The target is a GUN4 domain-containing protein from cyanobacteria (Cyanophyceae). Its binding site combines a short stretch of helix with loops carrying aromatic and charged side chains.

Target sequence: MPSNLGQVGSTTLDSPTAIPSLPPAQSPVRPPSPKASSQTPSSTPPRLLQRLINHFSPVPERNLIYSEQGIDYTPLQTLLGRSQWLKADEQTRILLAQSVGKSSQSYLQKQDIQQIPCDDLDILDQLWHAASQGRFGFHIQLKIYQQVGEDYGAFCQSVEWPVHQTTGQYLQTTLNAPYGHFPSRKWAGGSRWWHHLEWMQQRWHNCHR

Starting minibinder, 75 residues: MDEEKTVRTYKKLTIGGKIYYAQQDQHTETYEPNFRVYTDKERTELYAEWENMTLSQKFKLLDDWDDGEVIETVN

Computed backbone of the complex, before any changes:
């Protein structure tokens, strides 16, 4: 019964079939036309050296994924594309900590969750959602959270998270895991950590007014 | 060598405007808690036990416990 009224305006992904918001990893990057790579003042004084000028990017561009603040999400995309769910889950924890300026050994508390930059949050969600055929991602978790009446225990039952396991040993490593199973909760911690979905819902709403 | 060591804490809780007397045994290595909640200070009238609670009840108890007033901690 609360599900209809719980659909906050931050949720734009309510269509059951129109889910992939990110292109595939091989989406059409506009590789610069394979132009010559050496017309620069190469020689010149030439040096090659030089660095860097418009003809100095011989490295082929890949589909790189950077947030507005400059965090590189490409390694996460690679892990997800290879179905390495546990490694992708650990990388997600590291990237979330990085997004709020914390070390790779940290977890996010309430105040950190409230400050996750919206661009970083959207990239993480879109990567998980696209790689999982619509099964995973924060917005999927928030949809489930609303459907169960914003009750964390009922949420954990729905996504098959045990209450007190702090490691990834409970995680199912196949795409058959329940909707919302990933990302795990291991990125959240500290005082009252079991409120992390409430705080993420507030942040998500603020990011998608 | 498997002495299961726990730390016991006693708190007074306010749940829905009523006073309860709770005890927590927390495992020293896993930090897994176990709770008993009583309606009386002498702990003769059991109200709830952790292992009989649903997950939803457990998380609500964790909120009430976190807000509770510490009476005593016993090693």
């Amino acid at each position: 019964m609360p599900s209809n009224l719980g659909q906050v305006g931050s949720t734009t992904l309510d269509s059951p079939t129109a889910i992939p918001s990110l292109p595939p990893a091989q989406s059409p990057v506009r590789p610069p036309s394979p132009k010559a790579s050496s017309q620069t003042p190469s020689s010149t004084p030439p040096r090659l050296l030089q660095r860097l000028i418009n003809h100095f990017s011989p490295v082929p561009e890949r589909n790189l994924i950077y947030s507005e603040q400059g965090i590189d999400y490409t390694p996460l995309q690679t892990l997800l594309g290879r179905s390495q769910w546990l490694k992708a889950d650990e990388q997600t924890r590291i990237l979330l900590a990085q997004s709020v300026g914390k070390s790779s050994q940290s977890y996010l508390q309430k105040q950190d969750i409230q400050q996750i930059p919206c661009d970083d949050l959207d990239i993480l969600d879109q990567l998980w959602h696209a790689a999982s055929q619509g099964r995973f991602g924060f917005h999927i978790q928030l949809k489930i959270y609303q459907q169960v009446g914003e009750d964390y225990g009922a949420f954990c039952q729905s996504v098959e998270w045990p209450v007190h396991q702090t490691t990834g040993q409970y995680l199912q490593t196949t795409l058959n895991a329940p909707y919302g199973h990933f990302p795990s909760r291991k990125w959240a911690g500290g005082s009252r950590w079991w409120h992390h979905l409430e705080w993420m819902q507030q942040r998500w709403h603020n990011c998608h007014r | 060598m498997d002495e299961e060591k726990t730390v016991r804490t006693y708190k007074k809780l306010t749940i829905g405007g009523k006073i309860y007397y709770a005890q927590q045994d927390q495992h020293t290595e896993t930090y897994e808690p176990n709770f008993r909640v009583y309606t009386d200070k002498e702990r003769t009238e059991l109200y709830a036990e952790w292992e009989n609670m649903t997950l939803s009840q457990k998380f609500k108890l964790l909120d009430d416990w976190d807000d509770g007033e510490v009476i005593e901690t016993v090693n």

All structures and binding effects here are predicted by a model, so experiments might show something different.

The starting binder engages mainly through its first helix. Leu55 and Phe59 rest against the target's Gly153 and Val163, with Phe59 also reaching Tyr152, Trp193 and Trp194. The binder's Ser56 and Lys60 pair with target Asp151, while its Asp63, Asp66 and Asp67 form salt bridges with target Arg192.

## Design 1: position 66

Problem: What does glutamate in place of Asp66 do in the binder's first helix?

Solution: The change is predicted to be advantageous, and it is kept. Aspartate lies against target Arg192 and forms a salt bridge; glutamate loses the bridge but touches both Arg192 and Trp194. Its extra methylene may improve packing, although the binder also shifts, losing contacts with target His164 and Gln157.

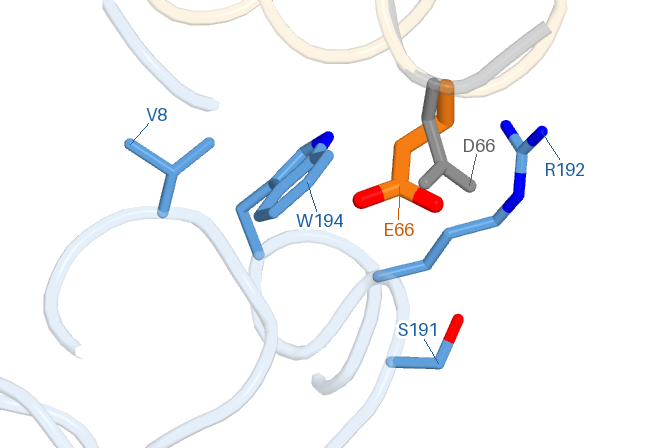
Glutamate (orange) in place of Asp66 (gray, overlaid), with target Ser191, Arg192 and Trp194 in blue. Dashes in these pictures mark polar contacts in a single prediction; a bond that most other predictions lack is treated as absent in the text.

## Design 2: positions 33, 34 and 59

Problem: How does the binder fare with threonine in place of Pro33 and tyrosine in place of Asn34 on the third strand, plus valine in place of Phe59 on the helix?

Solution: Together they are predicted to be severely damaging. The binder sits differently, with Thr33 grazing target Gln165 and position 34 still lacking a steady contact. Phe59 covers target Tyr152, Gly153, Trp193 and Trp194, whereas valine reaches only Tyr152 and Val163. Losing the ring is a plausible cause, but the three changes cannot be separated.

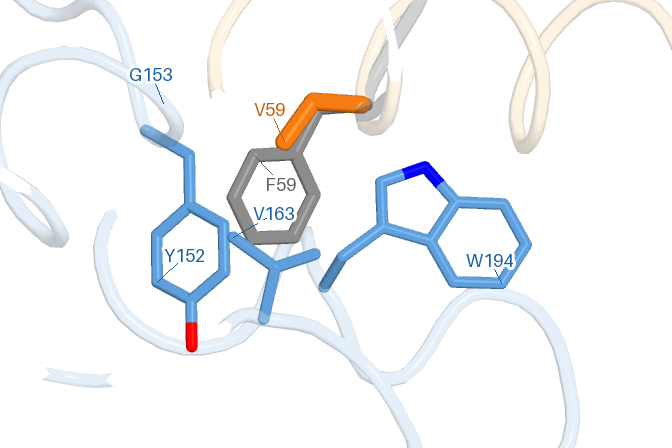
Valine in place of Phe59, overlaid near target Tyr152, Gly153, Val163 and Trp194.

## Design 3: position 66

Problem: What happens with glutamine in place of Glu66, similar in length but uncharged?

Solution: It is predicted to be tolerated, about level with the best design so far, which retains glutamate. Both side chains lie against target Arg192 and Trp194, suggesting that reach matters more than charge here.

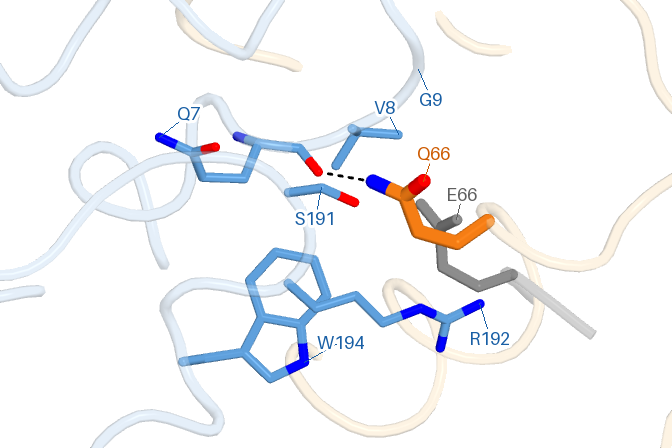
Glutamine in place of Glu66, beside target Ser191, Arg192 and Trp194.

## Design 4: position 56

Problem: What follows from glycine in place of Ser56 in the helix?

Solution: A damaging effect is predicted. Serine hydrogen-bonds to target Asp151, while glycine merely brushes Gly153. As the binder shifts, its Lys60 loses the salt bridge to Asp151 and its Glu66 leaves target Trp194. The missing polar contacts probably matter, and glycine may also loosen the helix.

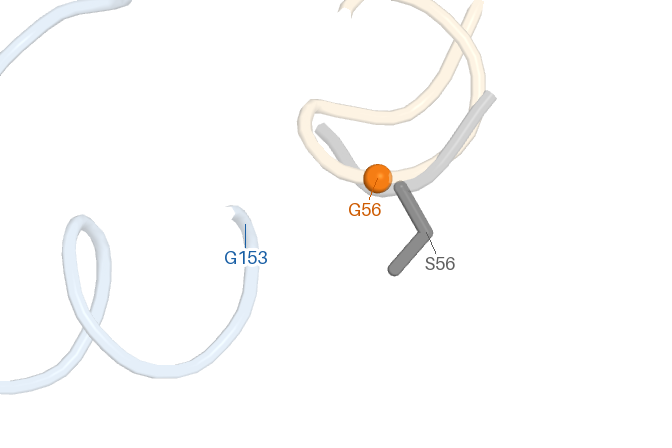
Glycine in place of Ser56, overlaid near target Gly153.

## Design 5: positions 24, 59 and 67

Problem: Take methionine in place of Gln24 on the second strand, with isoleucine in place of Phe59 and glutamate in place of Asp67 on the helix. What results?

Solution: The combination is predicted to be highly damaging, and the binder cannot be placed reliably. In the best design so far, Gln24 has no steady partner, Phe59 meets the target's aromatic residues, and Asp67 pairs with target Arg192. Isoleucine may be a poor substitute for a flat ring, though the other changes could contribute.

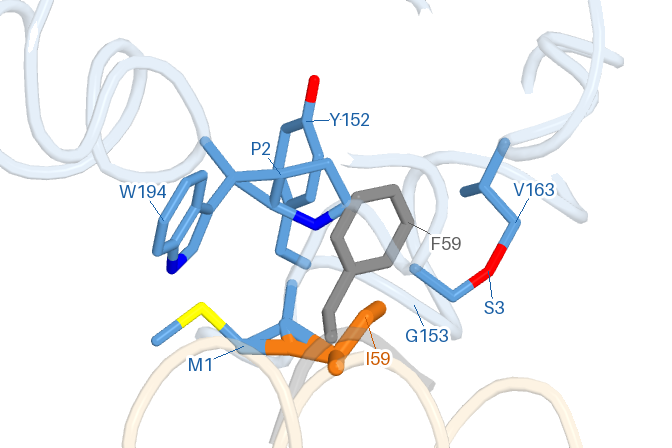
Isoleucine in place of Phe59, with target Tyr152, Gly153, Val163 and Trp194.

## Design 6: positions 32, 33 and 66

Problem: What about aspartate in place of Glu32 and valine in place of Pro33 on the third strand, with aspartate in place of Glu66?

Solution: This set is predicted to be damaging. The strand residues exchange sparse contacts near the target's N-terminus for others at Ala18 and Pro20. Asp66 regains its salt bridge to target Arg192, but neither it nor binder Asp63 now packs against target Trp194. That fits the earlier preference for length at 66, without excluding an effect from the strand.

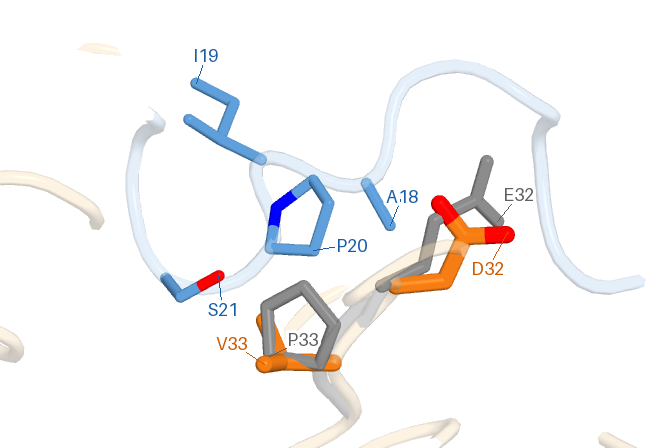
Valine in place of Pro33 and aspartate in place of Glu32, overlaid near target Ala18 and Pro20.

## Design 7: position 63

Problem: How does the helix take arginine in place of Asp63?

Solution: The predicted effect is severely damaging, leaving no dependable binding arrangement. Asp63 forms a salt bridge with target Arg192, and both hydrogen-bonds to and rests against Trp194 and His195. Arginine probably disrupts this network by bringing bulk and positive charge next to Arg192.

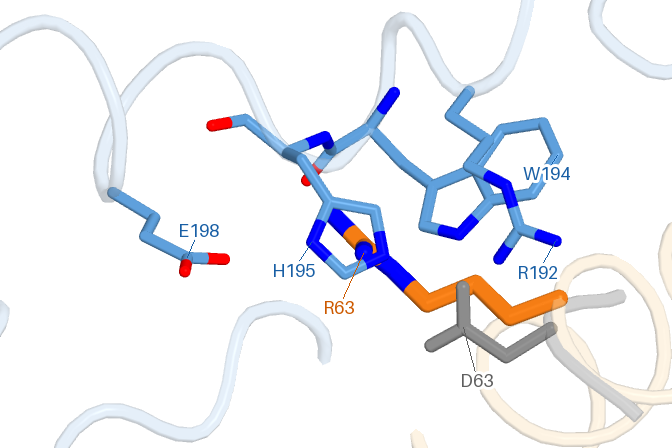
Arginine in place of Asp63, laid onto the earlier complex beside target Arg192, Trp194 and His195.

## Design 8: positions 30, 33 and 62

Problem: What comes of alanine in place of Thr30 in a loop, methionine in place of Pro33 on the third strand, and methionine in place of Leu62 on the helix?

Solution: The trio is predicted to be advantageous and gives the new best design so far. Ala30 gives up a faint contact with target Asn4. The methionines keep their predecessors' target partners: Val8 for position 33, and Val8 and Trp194 for 62. The binder shifts, but these contacts neither explain the gain nor single out one change.

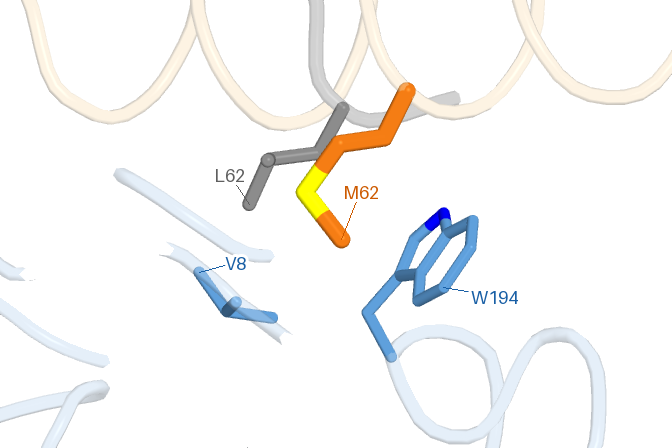
Methionine in place of Leu62, with target Val8 and Trp194.

## Design 9: position 63

Problem: What does leucine in place of Asp63 do, being similarly branched but nonpolar?

Solution: It is predicted to be very damaging, and no reliable complex emerges. Leucine's side chain can supply neither the salt bridge to target Arg192 nor the hydrogen bonds to Trp194 and His195. Shape alone appears insufficient here.

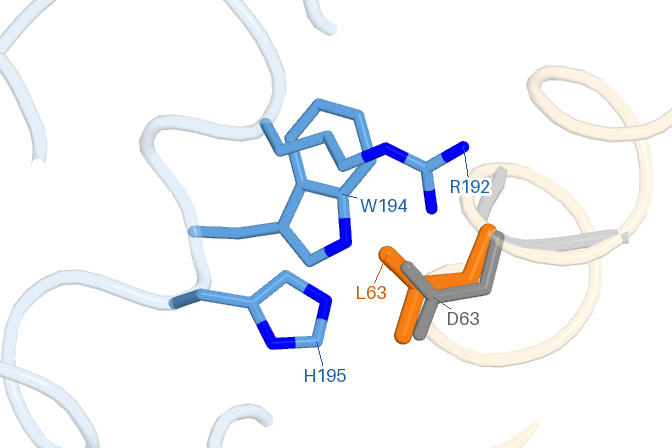
Leucine in place of Asp63, laid onto the earlier complex near target Arg192, Trp194 and His195.

## Design 10: positions 33, 59 and 60

Problem: Consider isoleucine in place of Met33 on the strand, with tyrosine in place of Phe59 and threonine in place of Lys60 on the helix. Which way does the balance go?

Solution: The changes are predicted to be damaging. Tyrosine keeps the ring's contacts and adds a hydrogen bond to target Arg185, and packing spreads elsewhere. However, Ile33 loses target Val8, and position 60 trades a light touch on target Asp151 for one on Val8. Burying a hydroxyl might cost more than its bond returns, but no single change can be blamed.

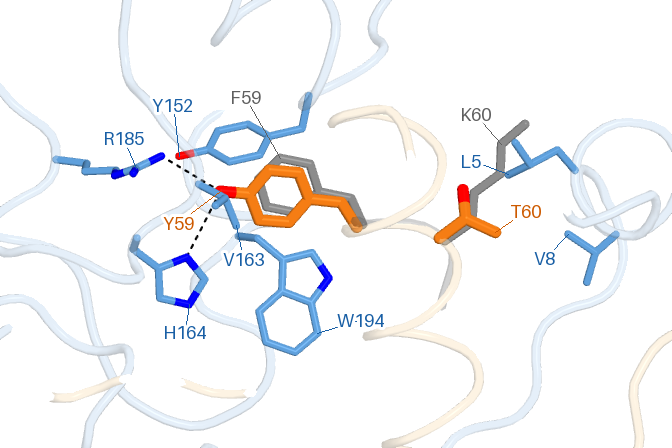
Tyrosine in place of Phe59 and threonine in place of Lys60, overlaid near target Val8, Tyr152, Arg185 and Trp194.

## Design 11: position 63

Problem: What happens with glutamate in place of Asp63, the same charge on a longer arm?

Solution: This is predicted to be severely damaging. Glutamate keeps the same interactions with target Arg192, Trp194 and His195, so the contacts do not explain so large a loss. The binder shifts, and its Glu66 leaves Trp194 and hydrogen-bonds to target Ser191. Perhaps the longer side chain preserves the network only under strain.

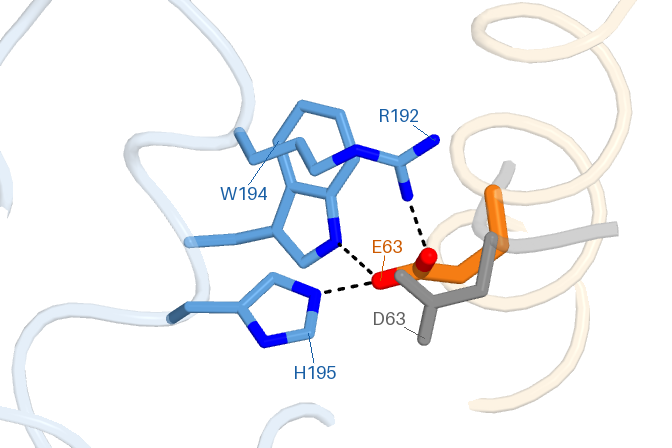
Glutamate in place of Asp63, beside target Arg192, Trp194 and His195.

## Design 12: position 55

Problem: How does tryptophan in place of Leu55 fare on the helix?

Solution: Tryptophan is predicted to be damaging. Leucine sits against target Gly153, Gln157 and Val163; tryptophan keeps Val163 and gains His164 but loses both partners on the target's helix. Its double ring may be too bulky to settle there.

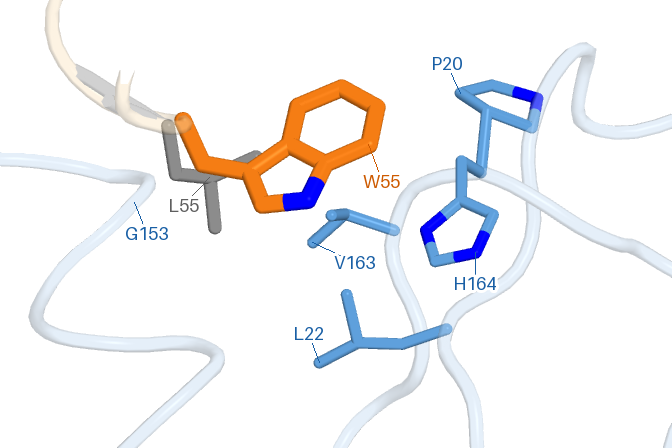
Tryptophan in place of Leu55, overlaid near target Gly153, Val163 and His164.

## Design 13: position 55

Problem: How does phenylalanine in place of Leu55 compare with the best design so far?

Solution: Phenylalanine is predicted to be advantageous and is carried forward. It retains target Gly153, Gln157 and Val163 and adds Cys156 and Pro162. The binder shifts so that its Trp50 and Lys58 reach Val163 and its Met33 reaches target His164, though Phe59 leaves target Trp193. A single ring seems to fill this space without being crowded out.

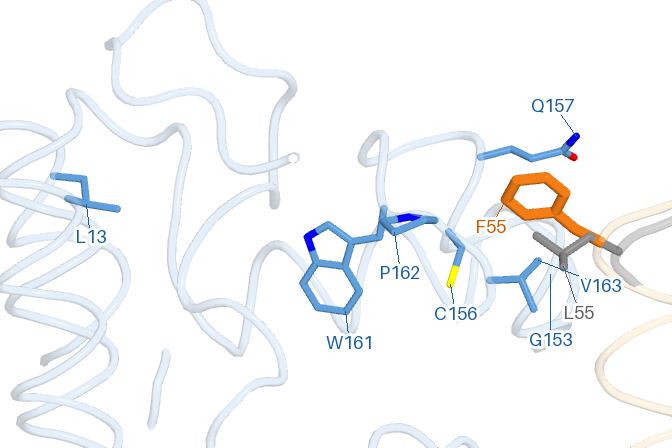
Phenylalanine in place of Leu55, among target Gly153, Cys156, Gln157, Pro162 and Val163.

## Design 14: positions 32, 50 and 59

Problem: What results from tyrosine in place of Glu32 on the strand, methionine in place of Trp50 in a loop, and glutamine in place of Phe59 on the helix?

Solution: A strongly damaging outcome is predicted, with no trustworthy placement of the binder. Beforehand, Glu32 skims target His164, Trp50 touches Val163, and Phe59 spans Tyr152, Gly153, Cys156, Val163 and Trp194. Polar glutamine probably suits that largely nonpolar patch poorly, although it is not tested alone.

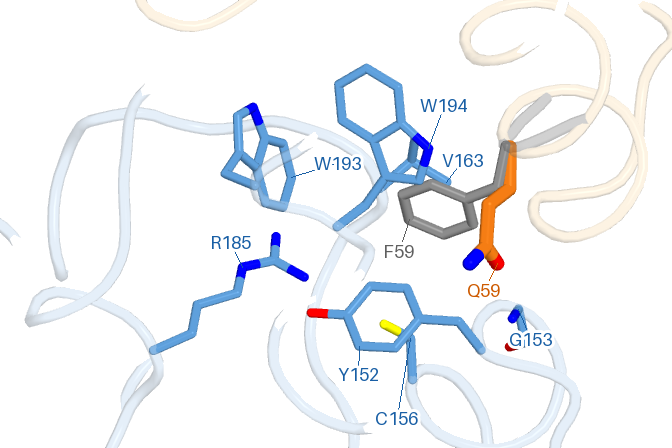
Glutamine in place of Phe59, laid onto the earlier complex near target Tyr152, Cys156, Val163 and Trp194.

## Design 15: position 6

Problem: What does valine in place of Thr6 do on the binder's first strand?

Solution: It is predicted to be tolerated, making essentially no difference, and threonine stays. Neither residue contacts the target steadily, which probably explains why exchanging a hydroxyl for a methyl matters little.

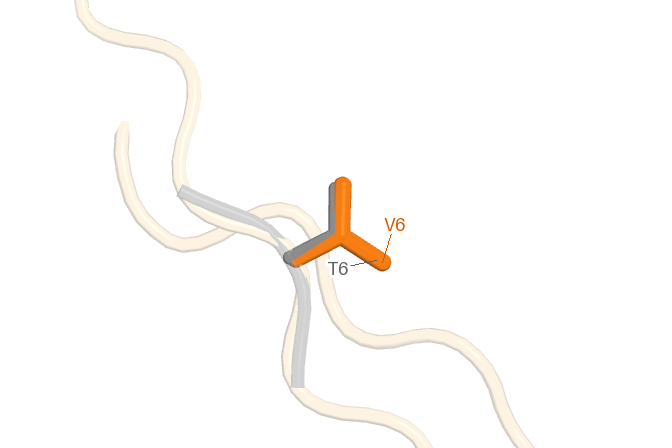
Valine in place of Thr6, overlaid, with no target residue close enough to draw.

## What the target wants

Design 13 is the best overall, with a large predicted advantage over the start. It carries alanine in place of Thr30, methionine in place of both Pro33 and Leu62, phenylalanine in place of Leu55, and glutamate in place of Asp66.

Final sequence: MDEEKTVRTYKKLTIGGKIYYAQQDQHTEAYEMNFRVYTDKERTELYAEWENMTFSQKFKLMDDWEDGEVIETVN

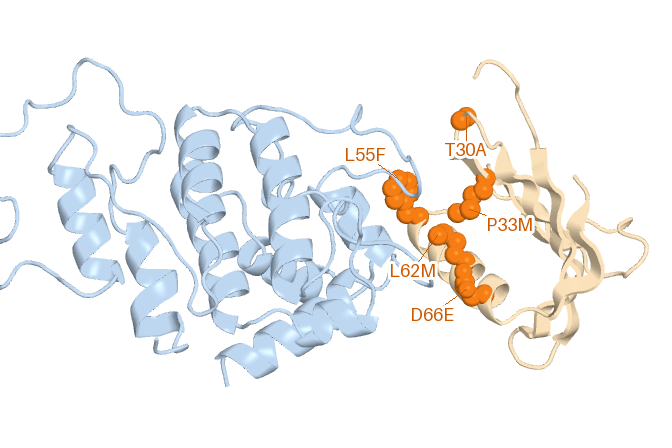
The final complex, with the target pale blue, the binder pale orange and side chains that differ from the start as orange spheres.

The predictions favor a binder helix that joins nonpolar packing to precise polar contacts. Phenylalanines at 55 and 59 cover the target surface around Gly153, Cys156 and Val163, while Met62 meets target Trp193 and Trp194. Aspartate is strongly preferred at 63, facing target Arg192, Trp194 and His195. Position 66 favors the reach of glutamate or glutamine, Ser56 supplies a hydrogen bond to target Asp151, and Asp67 pairs with Arg192.

The predictions argue against tryptophan at 55, glycine at 56, and arginine, leucine or even glutamate at 63. They also discourage replacing Phe59, though that evidence comes entirely from combined changes.